# Editing a nanobody against a Sphingomonas cytoskeletal protein

The target is a polymer-forming cytoskeletal protein from Sphingomonas.

Target sequence: MGVSEQYRATLVMDHDGELGGRVMGDVVVRRGCRVRISAMVAGDLRVEQGAEAEVSGLIAGRIWQDGGRVLVAGPA

Starting nanobody: QVQLVESGGGLVQAGDSLRLSCAASGRTSSSYIMGWFRQALGKEREFVAVIRWSSGSTYYTDSVKGRFTISRDNAKNTVYLQMNSLKPEDTAVYYCARGRSLSVGYLVAENYMDYWGQGTQVTVSS

Co-folded model of the target and the binder:
């Protein structure tokens, strides 16, 4: 079932907002941004200083808090 | 309808600096990214650096952070790559590329670029 990755795409989030769908690579949340992530992320999530990511989706890789905050959304 | 023309490549020694330029022509949308990819002999083309045109925010691959600087000149519709402390592993053909941005960000992947330059060779000898 799996799809072999032939390349790595990084999505750089540099505005507040919400990310849905699928990212076949890493996600970087840049300094100062507040984002909500409902996407499936095949790679890593990096959250820079002063940034905040609320994660309700799946992060298949590692989560790197390079000075940022990561909040995992629980059941309501 | 966008043409990208790179210049500034050449042969240099390890530790030297080079500055690449990429001039864009043709009509443009208001929201795009421009950047640089490189392809070493026998390897796949890889992302190097990108700048979001509207904000000037930048992003770099890990191996060039602190050594390379991407910048832009809005009046000339030109992006630059200042490459300092060059190493032999930086040897490659460098390609200018332009892609779309999304509402929350942008993708730094080859297959999300809409326009490509012809490439300029950078060779770093030890």
């Amino acid at each position: 079932m799996g799809v072999s990755e032939q390349y790595r795409a990084t999505l750089v989030m540099d505005h507040d907002g919400e990310l849905g769908g699928r990212v076949m690579g890493d996600v970087v949340v840049r300094r100062g941004c507040r984002v909500r992530i409902s996407a499936m992320v095949a790679g890593d999530l990096r959250v820079e200083q002063g940034a905040e990511a609320e994660v309700s989706g799946l992060i298949a890789g590692r989560i790197w808090q390079d000075g940022g905050r990561v909040l995992v959304a629980g059941p309501a | 309808q966008v043409q990208l023309v790179e210049s500034g490549g050449g042969l240099v020694q390890a530790g030297d600096s080079l500055r690449l330029s990429c001039a864009a022509s043709g009509r443009t949308s208001s929201s795009y990214i421009m950047g640089w990819f490189r392809q070493a002999l026998g390897k796949e083309r890889e992302f190097v650096a990108v700048i979001r045109w509207s904000s000037g925010s930048t992003y770099y691959t890990d191996s060039v952070k602190g050594r390379f600087t991407i910048s832009r000149d809005n009046a000339k519709n030109t992006v630059y790559l200042q490459m300092n402390s060059l190493k032999p592993e930086d040897t490659a053909v460098y390609y200018c590329a332009r892609g779309r941005s999304l509402s929350v960000g942008y993708l730094v992947a080859e297959n999300y670029m809409d326009y490509w330059g012809q490439g300029t060779q950078v060779t770093v000898s030890s």

Nothing here is measured experimentally; the structures and binding effects are all computational predictions.

## CDR2 and the CDR3 strand

With R52I, Y59S and Y106W in place, predicted binding is weaker than for the starting design, which remains the current lead. In that design, binder Arg52 forms a salt bridge with target Asp14, Tyr59 rests on target Val12 and Val28, and Tyr106 meets Val12 through both packing and backbone hydrogen bonding. The variant cannot be placed reliably. Losing the charge pair and an aromatic surface could both hurt, but this round does not separate the edits.

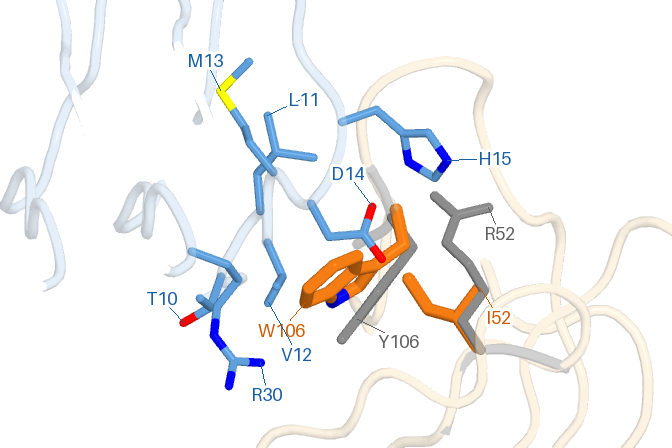
Y106W and R52I overlaid on the earlier pose near target Val12, Asp14 and Arg30, with old side chains gray, new ones orange and target residues blue. Dashes in these pictures mark polar contacts in a single prediction; the text counts only contacts that most of the models share.

The takeaway for V104K, G105V and Y106F is that predicted binding deteriorates. In the current lead, binder Val104 lies against target Met13 and Gly17 while its backbone pairs with Asp14 and His15, and binder Gly105 just grazes the target. This variant also lacks a trustworthy pose, so I can only suspect that the added charge or bulk fits poorly.

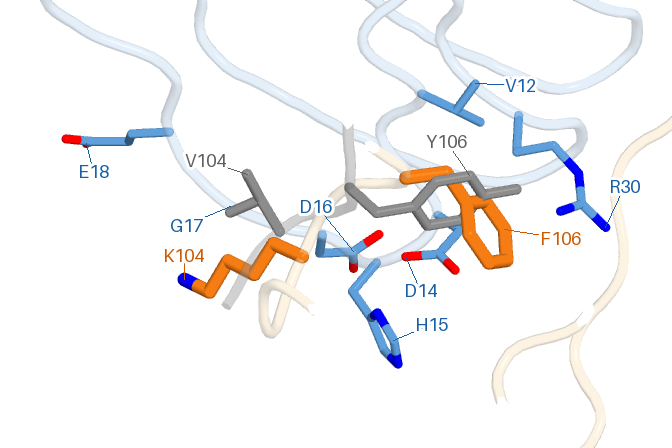
V104K and Y106F beside target Val12, Asp14, His15 and Gly17.

For the modelled complex, A109V is an affinity-reducing change. Binder Ala109 sits against target Ala9, and with valine there is no dependable pose. Since the edit comes alone, a reasonable inference is that this spot has little room for a branched side chain.

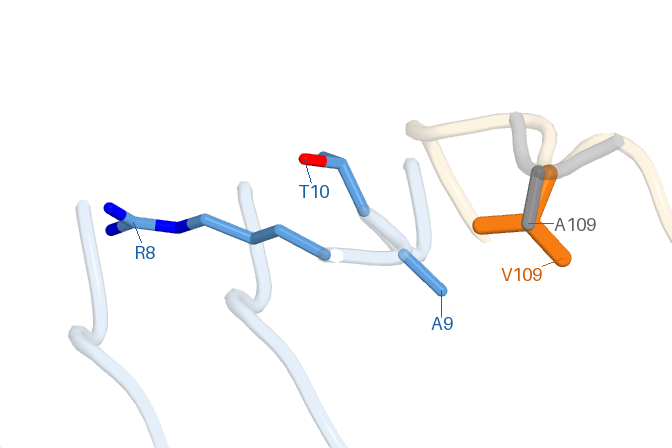
A109V overlaid on the earlier pose, with target Arg8, Ala9 and Thr10.

The computed result for V104Y is tighter binding, and this becomes the current lead. The backbone hydrogen bonds to target Asp14 and His15 persist. Where valine touched target Met13 and Gly17, tyrosine reaches Leu11, Met13 and Leu19. The ring probably helps by covering a hydrophobic patch that valine is too short to span.

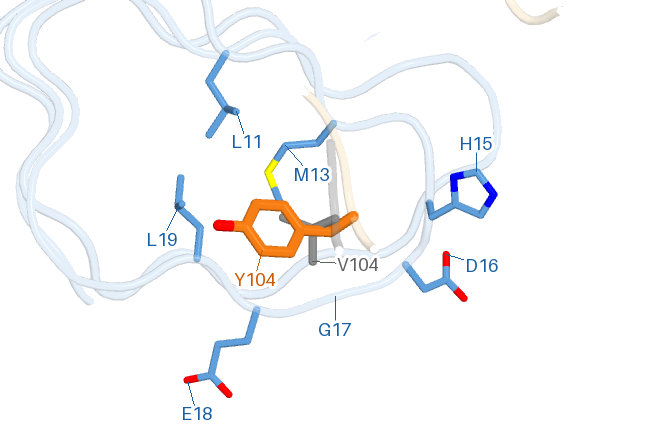
V104Y among target Leu11, Met13, Gly17 and Leu19.

With Y59R and A109M in place, binding is predicted to be far weaker than for the current lead. Binder Tyr59 had been lying across target Val12, Val28 and Arg30, and Ala109 against target Ala9. The new contacts are unknown because the pose is uncertain. Arginine would bring a like charge toward Arg30, and methionine adds bulk where valine already fared poorly, so either could contribute.

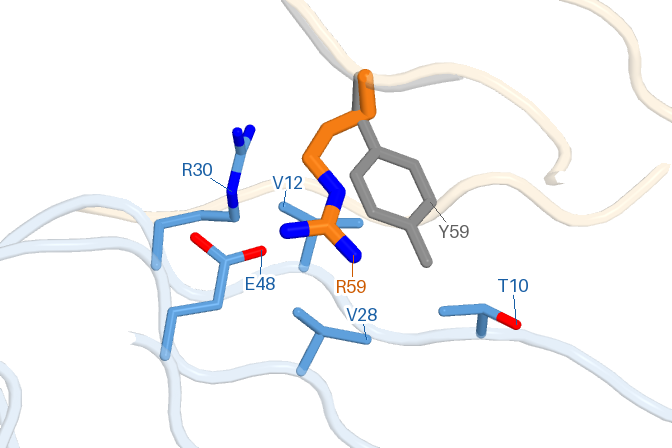
Y59R overlaid on the earlier pose, with target Val12, Val28 and Arg30.

For L107I, the takeaway is that predicted binding holds about steady. Isoleucine contacts target Leu11 just as leucine does, suggesting that this hydrophobic contact tolerates either branching pattern. The current lead keeps Leu107.

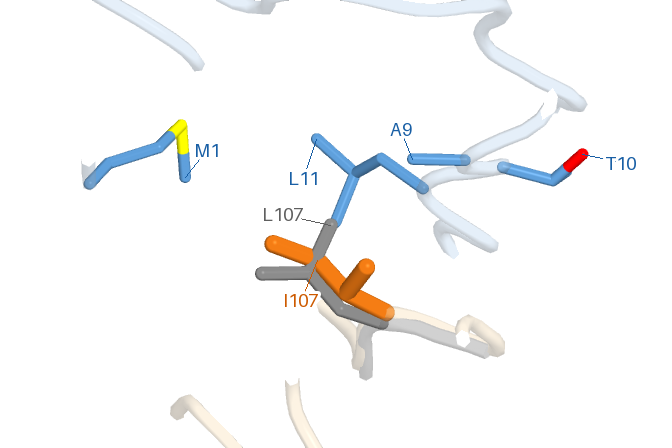
L107I near target Met1, Ala9, Thr10 and Leu11.

In the modelled complex, Y106F with N111D is an affinity-enhancing change, and both edits carry forward. Binder Phe106 keeps the backbone pairing and packing with target Val12 and also touches Asp14. Binder Asp111 sits against target Tyr7, as the asparagine did. These small contact differences do not tell us whether removing the hydroxyl or adding the charge matters more.

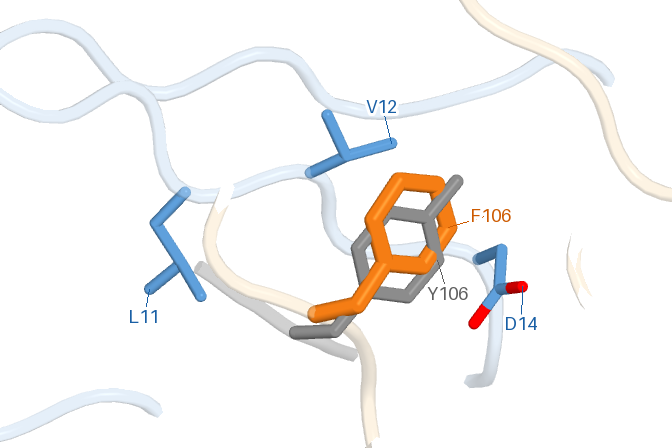
Y106F beside target Leu11, Val12 and Asp14.

## The CDR2 edge

T58D is computed to bind more tightly and joins the current lead. Both threonine and aspartate hydrogen-bond to target Arg30 through the binder backbone, so no new contact accounts for the gain. A negative charge near that arginine plausibly helps, although no salt bridge appears in this model.

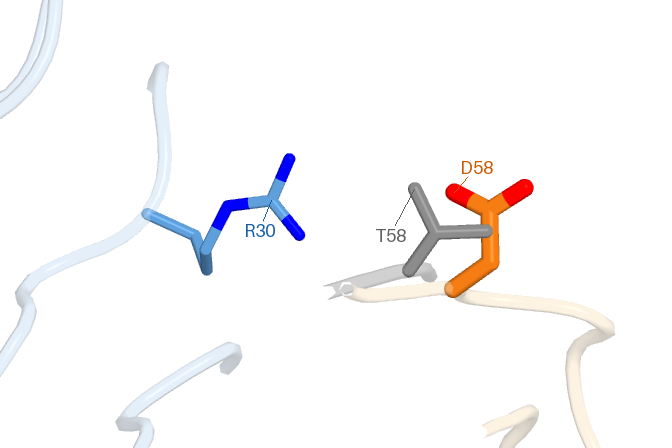
T58D beside target Arg30.

With S55G in place, predicted binding is stronger than for the current lead, so the edit stays. Neither residue makes lasting contact with the target, but nearby binder Ser57 now settles against target Asp14. Glycine allows backbone angles that other residues find costly, and it may let CDR2 sit more comfortably.

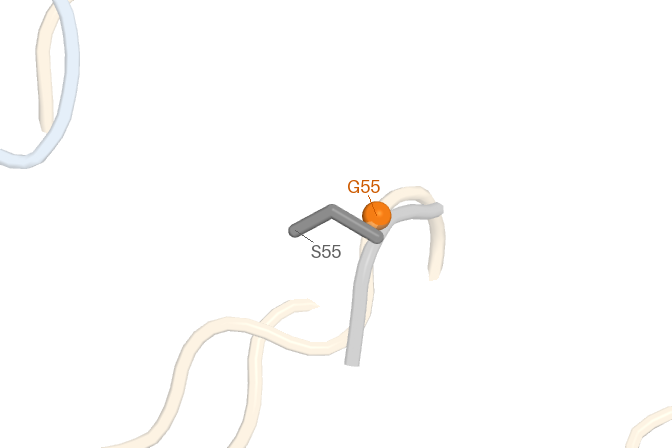
S55G, with no target residue close enough to be drawn.

## Along CDR3 and the neighbouring loops

The takeaway for Y104S with Y112R is that predicted binding deteriorates sharply. Binder Ser104 retains its backbone bonds and touches target His15, but gives up Leu11, Met13 and Leu19. Binder Tyr112 had hydrogen-bonded to target Glu5 and the Tyr7 backbone while lying against Tyr7 and Ala9; arginine finds no stable partner. Both ends of the CDR3 contact lose an aromatic ring, which probably explains the size of the drop.

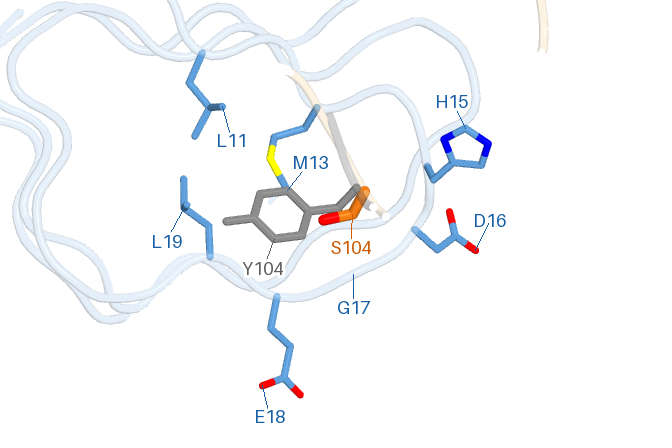
Y104S near target Leu11, Met13, His15 and Leu19.

Taken together, S31N, F106Y and A109G are predicted to enhance affinity, and the variant becomes the current lead. Binder position 31, in CDR1, has no persistent target contact before or after. The restored Tyr106 makes the same contacts as phenylalanine. Gly109 only brushes target Arg8 and Ala9, where alanine had pressed against Ala9, and binder Tyr104 picks up target Met1. Relief of crowding at 109 would fit the valine and methionine results, but none of these edits is tested alone.

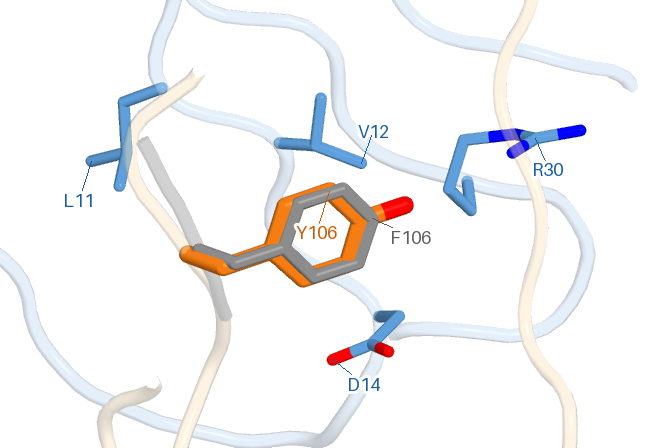
F106Y with target Leu11, Val12, Asp14 and Arg30.

For R52S with V108S, the computed binding is much weaker. Binder Ser52 scarcely reaches target Asp14, so the salt bridge goes, along with the packing against His15. Binder Ser108 keeps the backbone pairing with target Thr10 and adds a hydrogen bond to that residue's backbone. Elsewhere, binder Tyr59 gains contact with Thr10. Target Tyr7 picks up binder Leu102 and Tyr104, but loses its contact with Asp111 and its backbone bond to Tyr112. I suspect the missing salt bridge outweighs the additions, though V108S may share the cost.

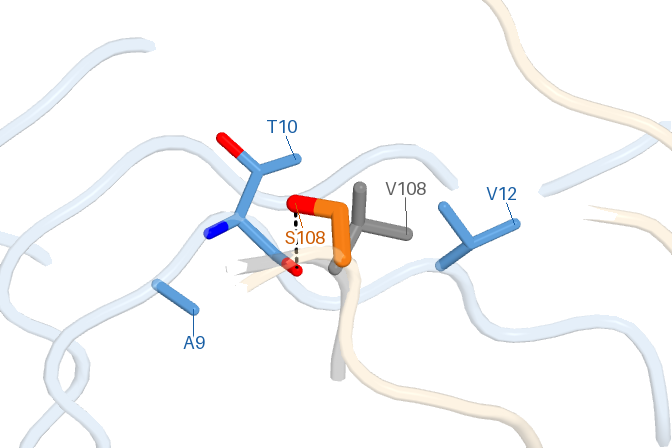
V108S beside target Ala9, Thr10 and Val12.

With D58E and Y106L in place, binding is expected to be far weaker than for the current lead. Binder Glu58 preserves the charge and the backbone bond to target Arg30. Binder Leu106 still pairs with and touches target Val12, but no longer contacts Asp14. A flat ring may suit this surface better, or glutamate may hold its charge in a poorer position; the contacts alone hardly explain so large a loss.

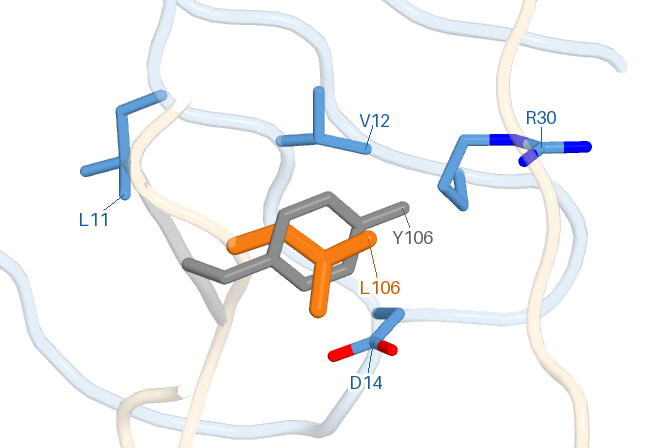
Y106L near target Leu11, Val12, Asp14 and Arg30.

The takeaway for Y104H is a decline in predicted binding. Histidine keeps the backbone pairing and adds a hydrogen bond to the backbone of target Asp16, but the packing with Met1, Leu11, Met13 and Leu19 disappears. This single edit suggests that a smaller, more polar ring cannot replace tyrosine's hydrophobic coverage, even when it finds a polar partner.

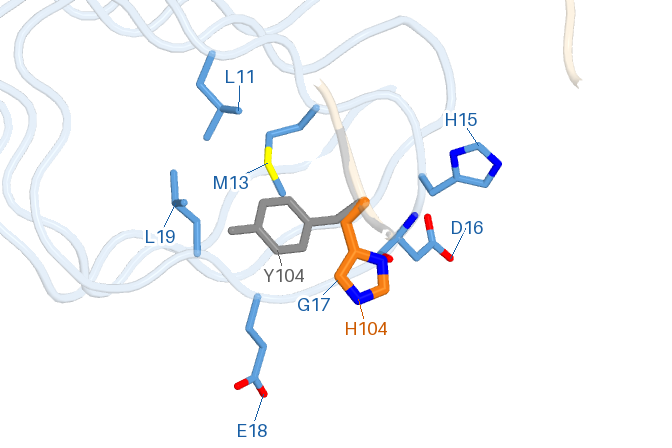
Y104H among target Leu11, Met13, Asp16 and Leu19.

For the modelled complex, D58Y with G105V is a strongly affinity-reducing change. Binder Tyr58 keeps the backbone bond to target Arg30 but carries no negative charge. Val105 now occupies target Leu11 and Met13, where glycine had only skimmed Val12 through Asp14. Its neighbour Tyr104 loses target Met1 and Leu11, and trades its backbone bond with His15 for a packing contact. New links from binder Asp62 to target Arg46 and from binder Ser103 to His15 evidently do not compensate. Valine may be displacing the tyrosine, with the lost charge adding to the penalty.

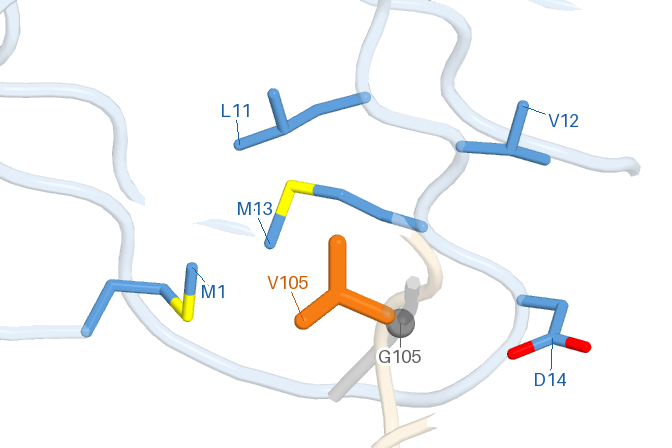
G105V beside target Met1, Leu11, Val12, Met13 and Asp14.

The combination of S103H, Y104S and D111W is computed to bind more weakly. Binder His103 makes a backbone hydrogen bond to target His15, which serine hardly reached. Trp111 keeps the contact with target Tyr7 and adds packing against Gln6 and a bond to its backbone. However, Ser104 retains only its backbone pairing, and binder Ser57 no longer rests against target Asp14. The uncovered hydrophobic patch again seems to cost more than the new contacts return.

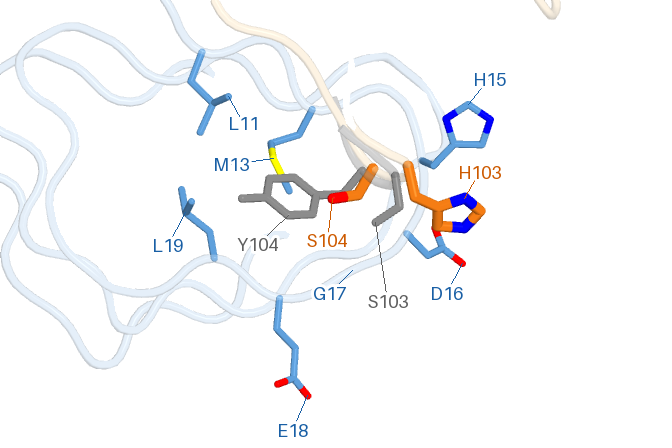
Y104S and S103H near target Leu11, Met13, His15 and Leu19.

With Y59D and S103Y in place, predicted binding is far weaker than for the current lead, and no reliable pose emerges. Binder Ser103 had only a glancing contact with target His15, whereas Tyr59 covered target Val12, Val28 and Arg30. Aspartate could attract the arginine, but it is a poor partner for the valines. Every variant that replaces Tyr59 fares worse, although each also carries another edit.

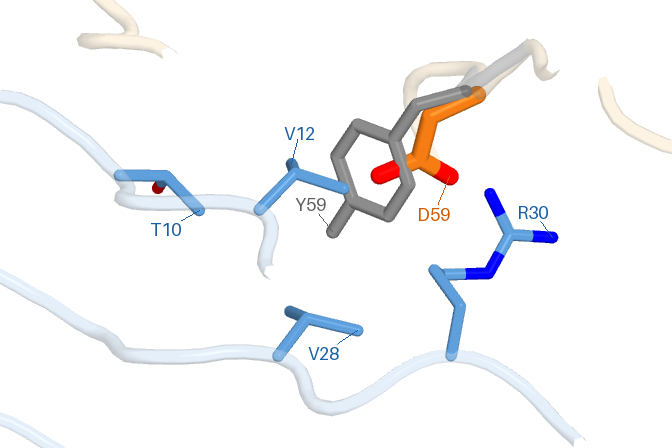
Y59D overlaid on the earlier pose, with target Thr10, Val12, Val28 and Arg30.

For Y104K, Y106V and L107Y, the takeaway is a steep fall in predicted binding. Binder Lys104 and Val106 keep their backbone bonds but lose their packing, and Tyr107 holds target Ala9 and Leu11 while releasing Val3. Binder Ser57 loses its packing with target Asp14, and Tyr112 its bond to the backbone of target Tyr7. In return, binder Arg52 lies against Asp14, and binder Asp58 and Asp62 form salt bridges with target Arg30 and Arg46, respectively. Extra charge pairs apparently cannot rescue a strand whose side chains fit poorly.

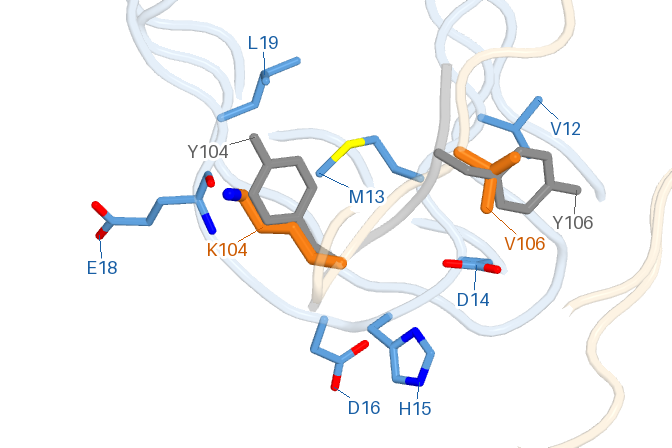
Y104K and Y106V beside target Val12, Met13, Asp14 and Leu19.

## The whole interface

The best design overall carries S31N, S55G, T58D, V104Y, A109G and N111D, with position 106 back at its original tyrosine. It is predicted to bind far better than the starting nanobody, and its interface is modelled with confidence.

Final sequence: QVQLVESGGGLVQAGDSLRLSCAASGRTSSNYIMGWFRQALGKEREFVAVIRWSGGSDYYTDSVKGRFTISRDNAKNTVYLQMNSLKPEDTAVYYCARGRSLSYGYLVGEDYMDYWGQGTQVTVSS

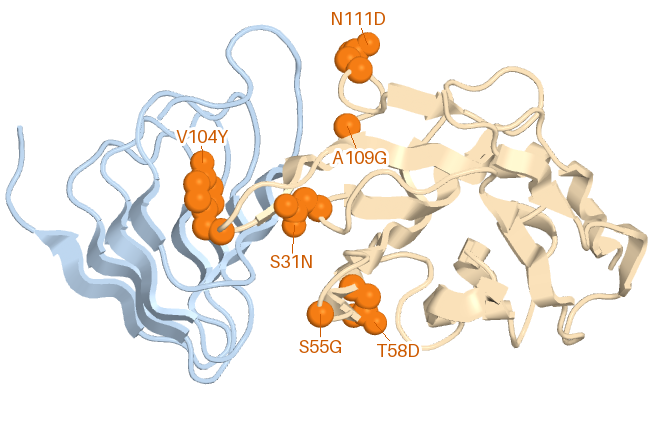
The final complex, with the target pale blue, the binder pale orange and side chains that differ from the start shown as orange spheres.

The predictions favor a CDR3 that pairs its backbone with the target from Thr10 to His15, using binder positions 104, 106 and 108, and supports that pairing with side-chain packing. The clearest preference is for tyrosine at 104, spanning target Met1, Leu11, Met13 and Leu19. Leucine and isoleucine serve about equally at 107. Combined edits suggest keeping tyrosine or phenylalanine at 106, and Tyr112 against target Ser4, Tyr7 and Ala9. Small residues appear best at binder positions 105 and 109.

In CDR2, single edits support Asp58 near target Arg30 and glycine at 55. Less direct evidence favors Arg52 paired with target Asp14, and Tyr59 over target Val12, Val28 and Arg30.

The predictions argue against small, strongly polar or charged replacements for the interface tyrosines, added bulk at 105 or 109, and giving up hydrophobic coverage for extra hydrogen bonds or peripheral salt bridges.